Nanobody design against a Francisellaceae DUF4280 domain-containing protein

This site on the DUF4280 domain-containing protein offers little charge to pair with. A binder must satisfy the exposed backbone of a loop rich in proline and glycine while covering the nonpolar side chains in and beside it.

Target: MSNFVVNNALLKCSFGTTPTPLTILPKGSLVKGQSQLAATINDHIPMVNIKPFGMCNSPSNPAGMGKPIVPTPCPCVPIIPSPWTPPATKTKVNGQPALLKNAICMCVWGGQISINTPGQMIITAK

Starting nanobody: DVQLQASGGGSVQAGGSLRLSCVASQNISSFFPGGWYRQVPGSQRERVALIAMNYPFQAGSVEGRFTISRDNAKNSIYLQMNNLKPEDSAVYYCRAENSREYWGQGTQVTVSS

Predicted complex (target, then binder):
């Protein structure tokens, strides 16, 4: 059991300096939790669902190309090729597994992206 | 544990070429991310070329001269360095990450005028 994730959930990245809100776009039937659109594991598209986490401390961030690794943080330029994992096993939103608070996804520059707050605290799922 | 072995450095005249190789001791997923970094004495390491999945990136100062590539069958990341200049002289380090970071021991590149 883990909290159901909705629009405006607060995300963090292990290399990011600033949390950023999750953005869920309407699709199909409007499935909501506590008046916010419900998220799925497929809501991981950079610059659409997941916007930059401020500055980035990753030594592999390409925005810092040609610059010292330390102490120069660079702008976050996320690339997130895979869905959130693990998926909900019992709950779907518009045919896709629901996103739960315990899920993560990975930025190709080494950042682990996690859910700080799920955007609602009442609904749990599996 | 993964170990990275860097090789291919040496001394060349300006305008010459070298190919650096970085061989991992075992197969780690995608080497996310992989790259080459360089350091001159008294300076911090700087990013030279990076590769994540199939997306290569090079520093502006080496763009068009250096090409990063990978060969997953050989657990290797390469840096082809063409039209070398004296300012390219440095110790070159490879780095790879898969759950934790790994660094090679470095290979010296010396470009004479």
């Amino acid at each position: 059991m883990s909290n159901f994730v909705v629009n405006n959930a607060l995300l963090k990245c292990s290399f990011g300096t600033t949390p950023t809100p999750l953005t869920i776009l309407p699709k199909g039937s409007l499935v909501k939790g506590q008046s916010q659109l419900a998220a799925t594991i497929n809501d991981h598209i950079p610059m659409v669902n997941i916007k930059p986490f401020g500055m980035c401390n990753s030594p592999s961030n390409p925005a810092g190309m040609g610059k010292p690794i330390v102490p120069t943080p660079c702008p976050c330029v996320p690339i997130i090729p895979s869905p959130w994992t693990p998926p909900a096993t019992k709950t779907k939103v518009n045919g896709q597994p629901a996103l739960l608070k315990n899920a993560i996804c990975m930025c190709v520059w080494g950042g682990q992206i996690s859910i700080n707050t799920p955007g609602q605290m009442i609904i749990t799922a599996k | 544990d993964v170990q990275l072995q860097a090789s291919g450095g040496g001394s060349v005249q300006a305008g010459g070429s070298l190919r650096l190789s970085c061989v991992a001791s075992q197969n780690i997923s995608s080497f996310f991310p992989g790259g080459w970094y360089r350091q001159v004495p008294g300076s911090q390491r700087e990013r030279v070329a990076l590769i994540a999945m199939n997306y290569p990136f090079q520093a502006g100062s080496v763009e068009g001269r250096f090409t990063i590539s990978r060969d997953n069958a050989k657990n290797s990341i390469y840096l082809q360095m063409n039209n070398l200049k004296p300012e390219d002289s440095a110790v070159y380090y490879c780095r790879a990450e898969n759950s934790r970071e790994y660094w090679g021991q470095g290979t010296q590149v010396t470009v004479s005028s």

Numbering is sequential along each chain and follows no antibody scheme. At the start, the binder's framework residues Y37, R45 and R47 hydrogen-bond to the target backbone between S58 and I69, while CDR1 and CDR2 cover a patch that includes target P62, M65, V108 and W109. All structures, and all verdicts on whether a swap helps binding, come from computation rather than measurement. Each design is built on the best so far, called the baseline, and compared with it.

1. P33A/L50I/A52V/F57L sends computed binding sharply down. In the baseline, all four binder positions rest on the patch formed by target S60, P62, M65, V108 and W109. The replacements remain nonpolar, so shape may matter here, but the variant has no reliable pose and no single swap can be blamed.

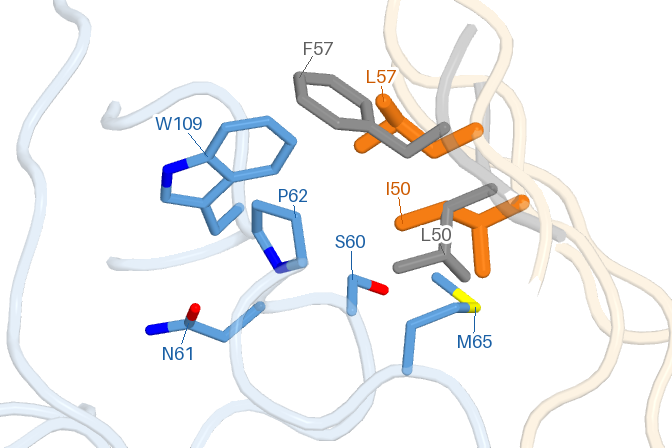
L50I and F57L near target S60, P62, M65 and W109, with old side chains in gray, new ones in orange and target residues in blue. The close-ups each come from a single predicted structure, whose polar contacts are dashed; the description keeps to bonds found in a majority of the models.

2. L50M is predicted to impair binding. Binder L50, in CDR2, sits against target S60, P62 and M65, and with methionine there the complex cannot be modelled with confidence. The two side chains are similar in size, which suggests that leucine's branched shape suits this spot better than a flexible, linear chain.

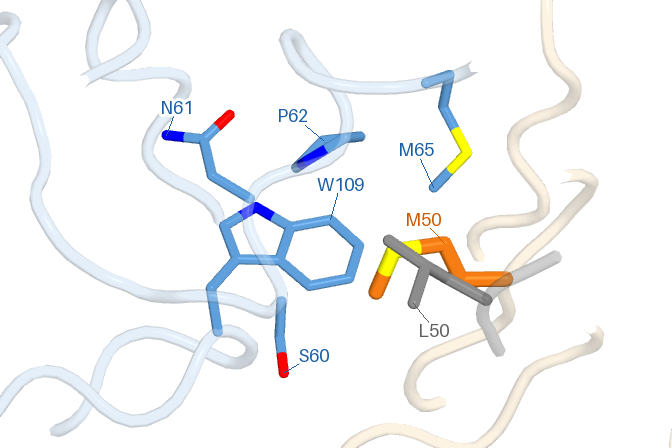
L50M beside target S60, P62 and M65.

3. E97Q is computed to be favorable and enters the baseline. The CDR3 glutamate only grazes target W109 and G110, whereas glutamine lies against G110 and hydrogen-bonds to its backbone. An amide can donate a hydrogen bond to a carbonyl, as a carboxylate cannot, which plausibly explains the gain. Binder R45 also picks up packing against target I69.

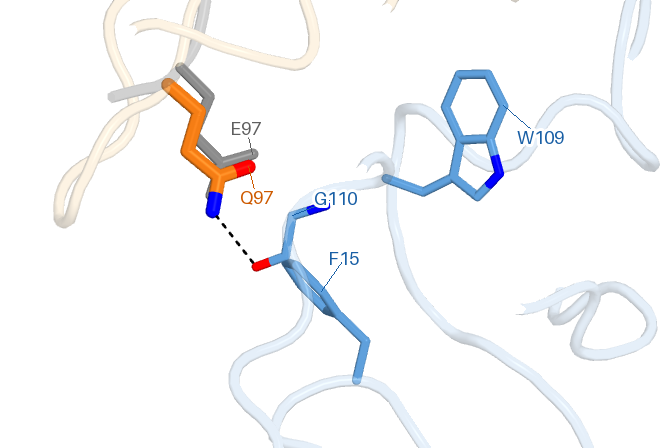
E97Q with target F15, W109 and G110.

4. With Q58Y/S99R/E101A, computed binding goes up, and all three swaps are kept. Binder R99 reaches target I104, where serine had no lasting contact. A101 gives up a marginal contact with target P59, and Y58 skims target M65 as glutamine did. Elsewhere, binder F57 gains target M65 while binder A52 loses target V108. The added packing or the removal of an acid may help, though the effects cannot be separated.

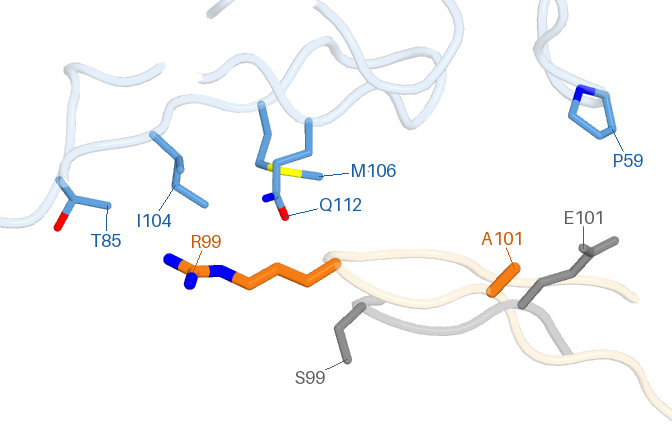
S99R and E101A with target P59, I104 and M106.

5. F32N/P33F/A52G/F57S is far inferior by the score. Binder F32 has little contact to lose, but P33, A52 and F57 all meet target W109, and F57 also covers target P62 and M65. No dependable pose emerges. Glycine and serine probably strip away nonpolar cover, while phenylalanine at 33 may crowd the site.

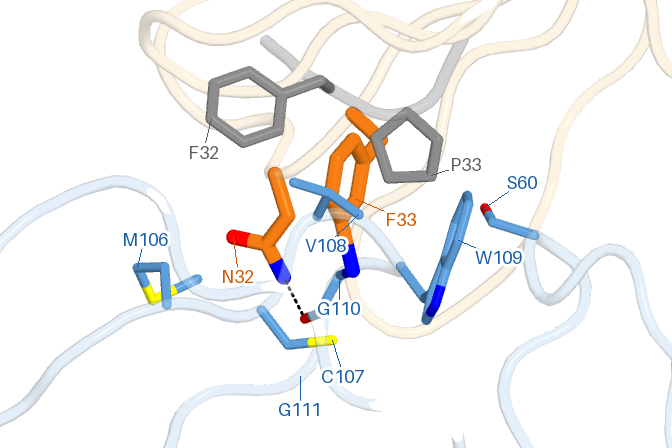
P33F and F32N near target S60, V108 and W109.

6. P33N/F57D is computed to be strongly unfavorable. Binder P33 normally lies on target S60, V108 and W109, and F57 on target P62, M65 and W109. The variant's placement is uncertain, but burying aspartate among those nonpolar side chains would likely be costly. This pair alone cannot show what each swap contributes.

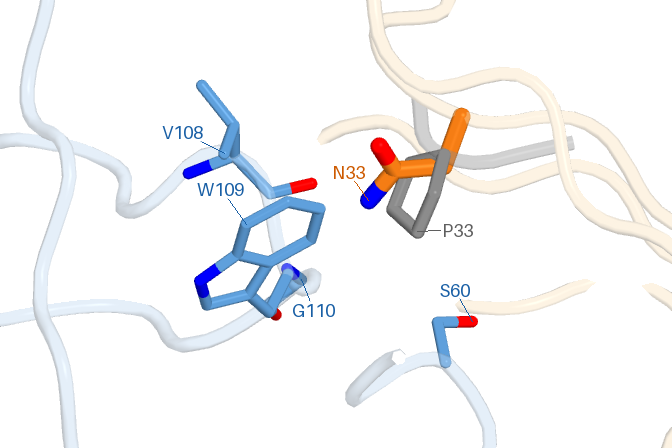
P33N laid onto the baseline pose, near target S60, V108 and W109.

7. L50F/A59P is predicted to impair binding severely, and gives no trustworthy pose. A phenyl ring may not fit where binder L50 meets target S60, P62 and M65. Binder A59 only brushes target M65 and G66, although proline there could distort the nanobody's own backbone.

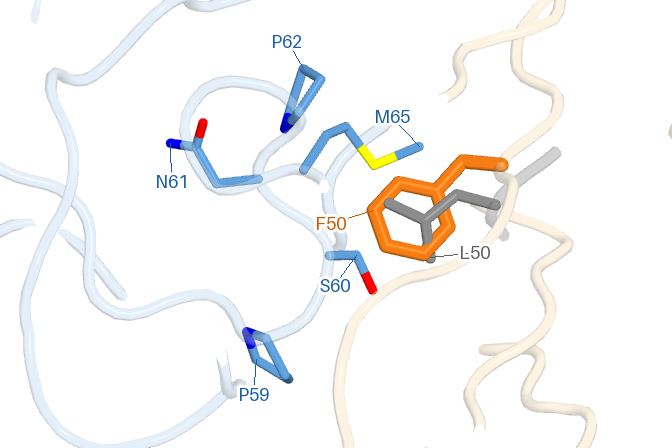
L50F beside target S60, P62 and M65.

8. Computed binding goes far down with P33F/L50D/F57R. The swaps put charges where binder L50 and F57 cover target P62 and M65, and add bulk next to target W109. Either change could disrupt this largely nonpolar patch, but the model is too uncertain to show the new contacts.

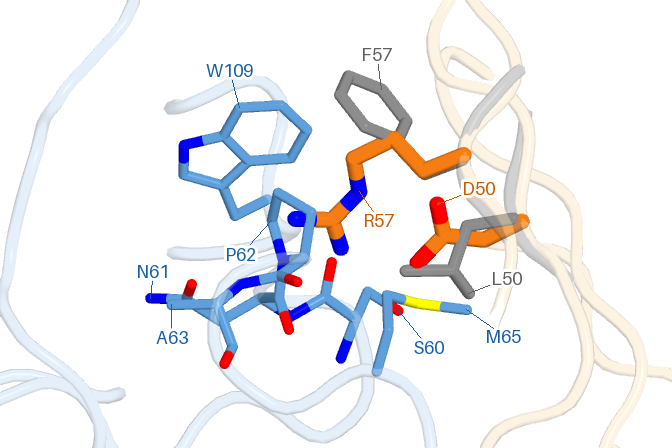
F57R and L50D laid onto the baseline pose, with target P62, M65 and W109.

9. P33N/F57D/R99F is much inferior by the score and cannot be placed reliably. It repeats design 6 and also replaces the binder arginine lying on target I104. Phenylalanine is a reasonable partner for isoleucine, yet it does not rescue the other two swaps.

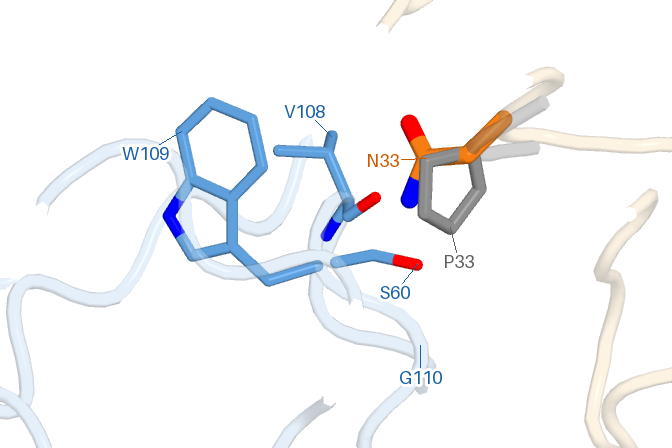
P33N overlaid on the baseline pose, with target S60, V108, W109 and G110.

10. P33K/L50I/A52T/A59I is computed to be highly unfavorable. With no credible pose, only the old contacts offer clues. Lysine brings a long, charged chain toward target V108 and W109, while beta-branched residues at binder 50 and 52 may disturb the fit against target P62, M65 and W109. Binder A59 has little contact to lose.

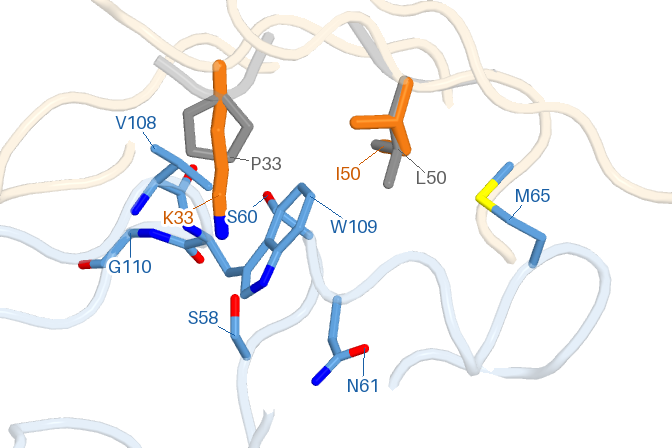
P33K and L50I laid onto the baseline pose, near target S60, M65 and W109.

11. P33K/A59F drives computed binding steeply down. Binder L50 and F57 are intact, yet the pose is still unresolved. Lysine may be too long for proline's place against target S60, V108 and W109, or phenylalanine too large for the edge of the interface near target M65 and G66.

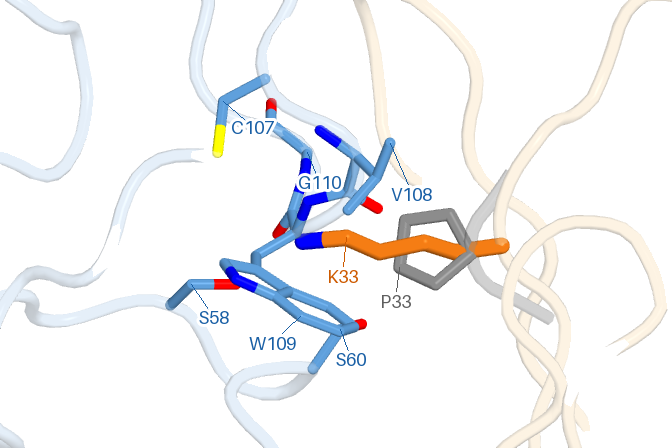
P33K overlaid on the baseline pose, beside target S60, V108 and W109.

12. F32P/L50F/Y58W is predicted to impair binding greatly. In the baseline, binder F32 and Y58 make only glancing contact, while L50 is seated on target S60, P62 and M65. L50F, shared with design 7, is the natural suspect, but there is no firm pose and proline could also reshape CDR1.

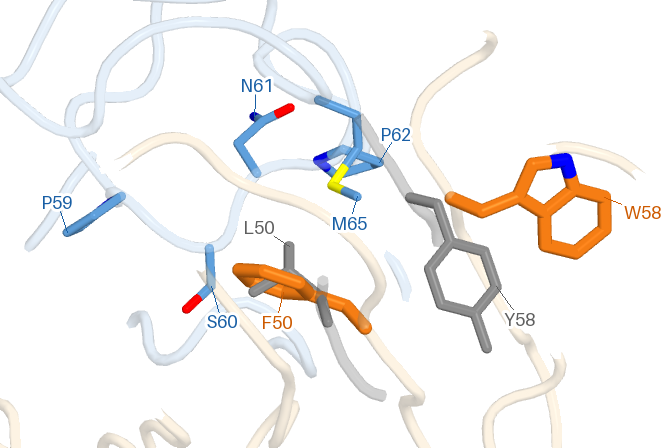
L50F and Y58W with target S60, P62 and M65.

13. L50I/Y58F/R95K/Q97N is far inferior by the score, although every swap is conservative. Besides altering binder L50, it shortens R95, which rests on target P59 and hydrogen-bonds to target S60, and Q97, which bonds to target G110. Binder Y58 is peripheral. The new contacts cannot be established, but similar chemistry seems not to make up for altered shape and reach.

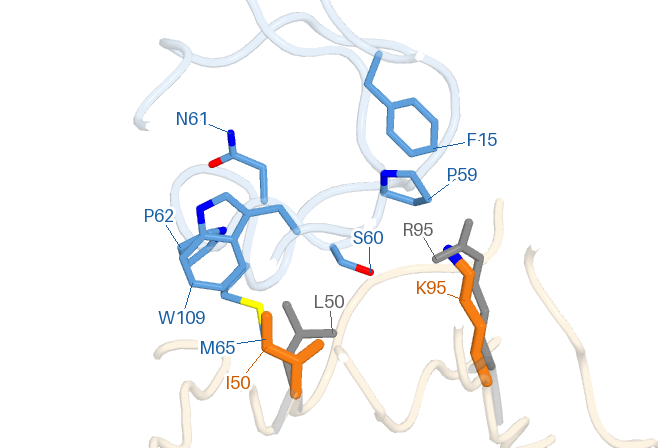
L50I and R95K near target P59, S60, P62 and M65.

14. With Q97N/R99L, computed binding goes down. Binder N97 keeps both the packing and the backbone hydrogen bond at target G110, and L99 still lies on target I104. The contacts do not explain the loss.

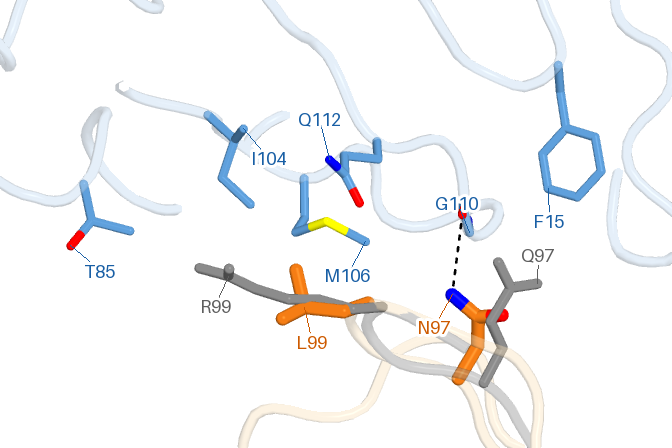
Q97N and R99L with target I104, M106 and G110.

15. P33N/Y55R is predicted to improve binding and becomes the baseline. Where proline only packed, binder N33 hydrogen-bonds to target S60 and the backbone of V108, although binder Y37 loses a bond to that same serine. Binder position 55 makes no stable contact before or after, so N33 is the likelier source of the gain. In hindsight, this points to F57D as the problem in designs 6 and 9.

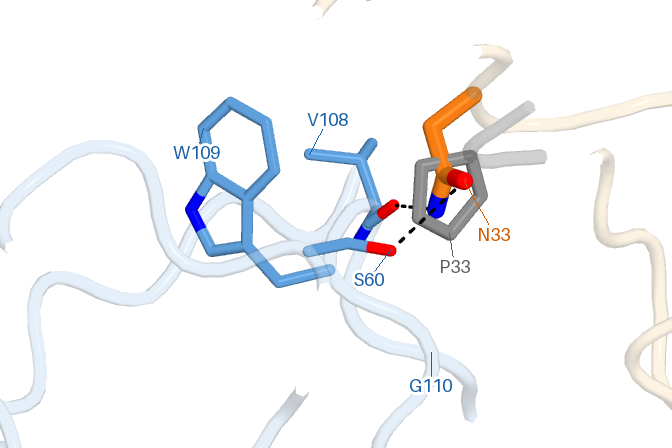
P33N beside target S60, V108 and W109.

16. F32L/G34M/M53L/R100N is superior by the score and is carried forward. Binder L32 keeps phenylalanine's contacts with target M106 and V108, and L53 reaches target P81 as well as V108. Binder positions 34 and 100 have no persistent contact in either form. Elsewhere, binder N33 gains packing on target W109 and R47 a bond to the target K67 backbone, while binder Q97 loses its bond to target G110 and R99 leaves target I104. Better nonpolar fit may outweigh those losses, but no swap is isolated.

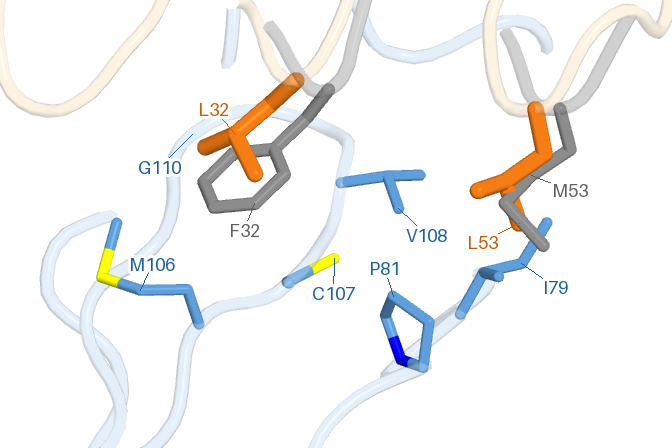
F32L and M53L with target P81, M106 and V108.

17. N33G/R95Q/Q97R is computed to be unfavorable. Glycine gives up all of binder N33's contacts, and Q95 keeps the bond to target S60 but no longer rests on target P59. Binder R97 takes over the bonds to target S60 and the V108 backbone, along with the packing on W109. Making these from a long, flexible side chain may cost more, and glycine may loosen CDR1.

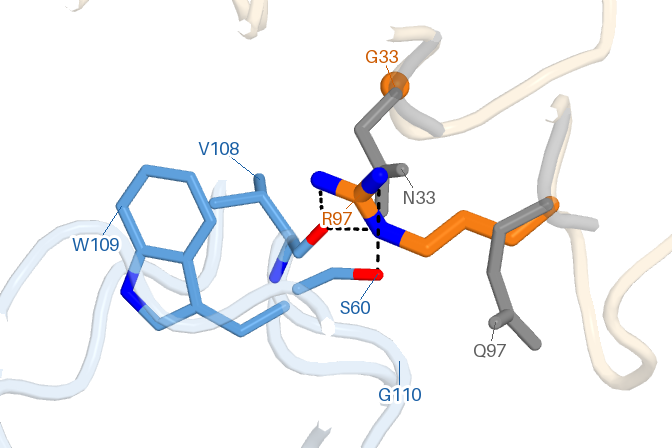
Q97R and N33G near target S60, V108 and W109.

Design 16 is the best overall, carrying F32L/P33N/G34M/M53L/Y55R/Q58Y/E97Q/S99R/R100N/E101A. It is far superior to the start by the score, and its interface is predicted with moderate confidence.

Final nanobody: DVQLQASGGGSVQAGGSLRLSCVASQNISSFLNMGWYRQVPGSQRERVALIALNRPFYAGSVEGRFTISRDNAKNSIYLQMNNLKPEDSAVYYCRAQNRNAYWGQGTQVTVSS

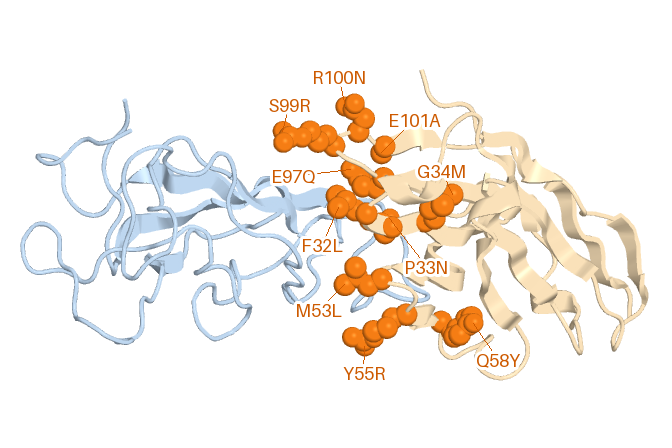
The final complex, with the target in pale blue, the binder in pale orange and side chains that differ from the start as orange spheres.

The predictions favor a binder that holds the target's S58 to I69 loop through framework Y37, R45, R47 and W103, with R47 bonding extensively to its backbone. These positions were never varied, so their role is inferred from contacts alone. Over target P62, M65 and W109, the favored binder residues are leucine at 50, a small alanine at 52 and an aromatic ring at 57, with leucines at 32 and 53 against target V108. Hydrogen-bond donors suit the polar spots: binder N33 for target S60 and the V108 backbone, binder R95 for target S60, and a neutral glutamine rather than glutamate at binder 97, beside target G110.

The predictions argue against replacing binder L50, even with methionine. On the weaker evidence of combined swaps, they also disfavor lysine or phenylalanine at binder 33, charged or small residues at 57, and proline or bulky side chains at 59.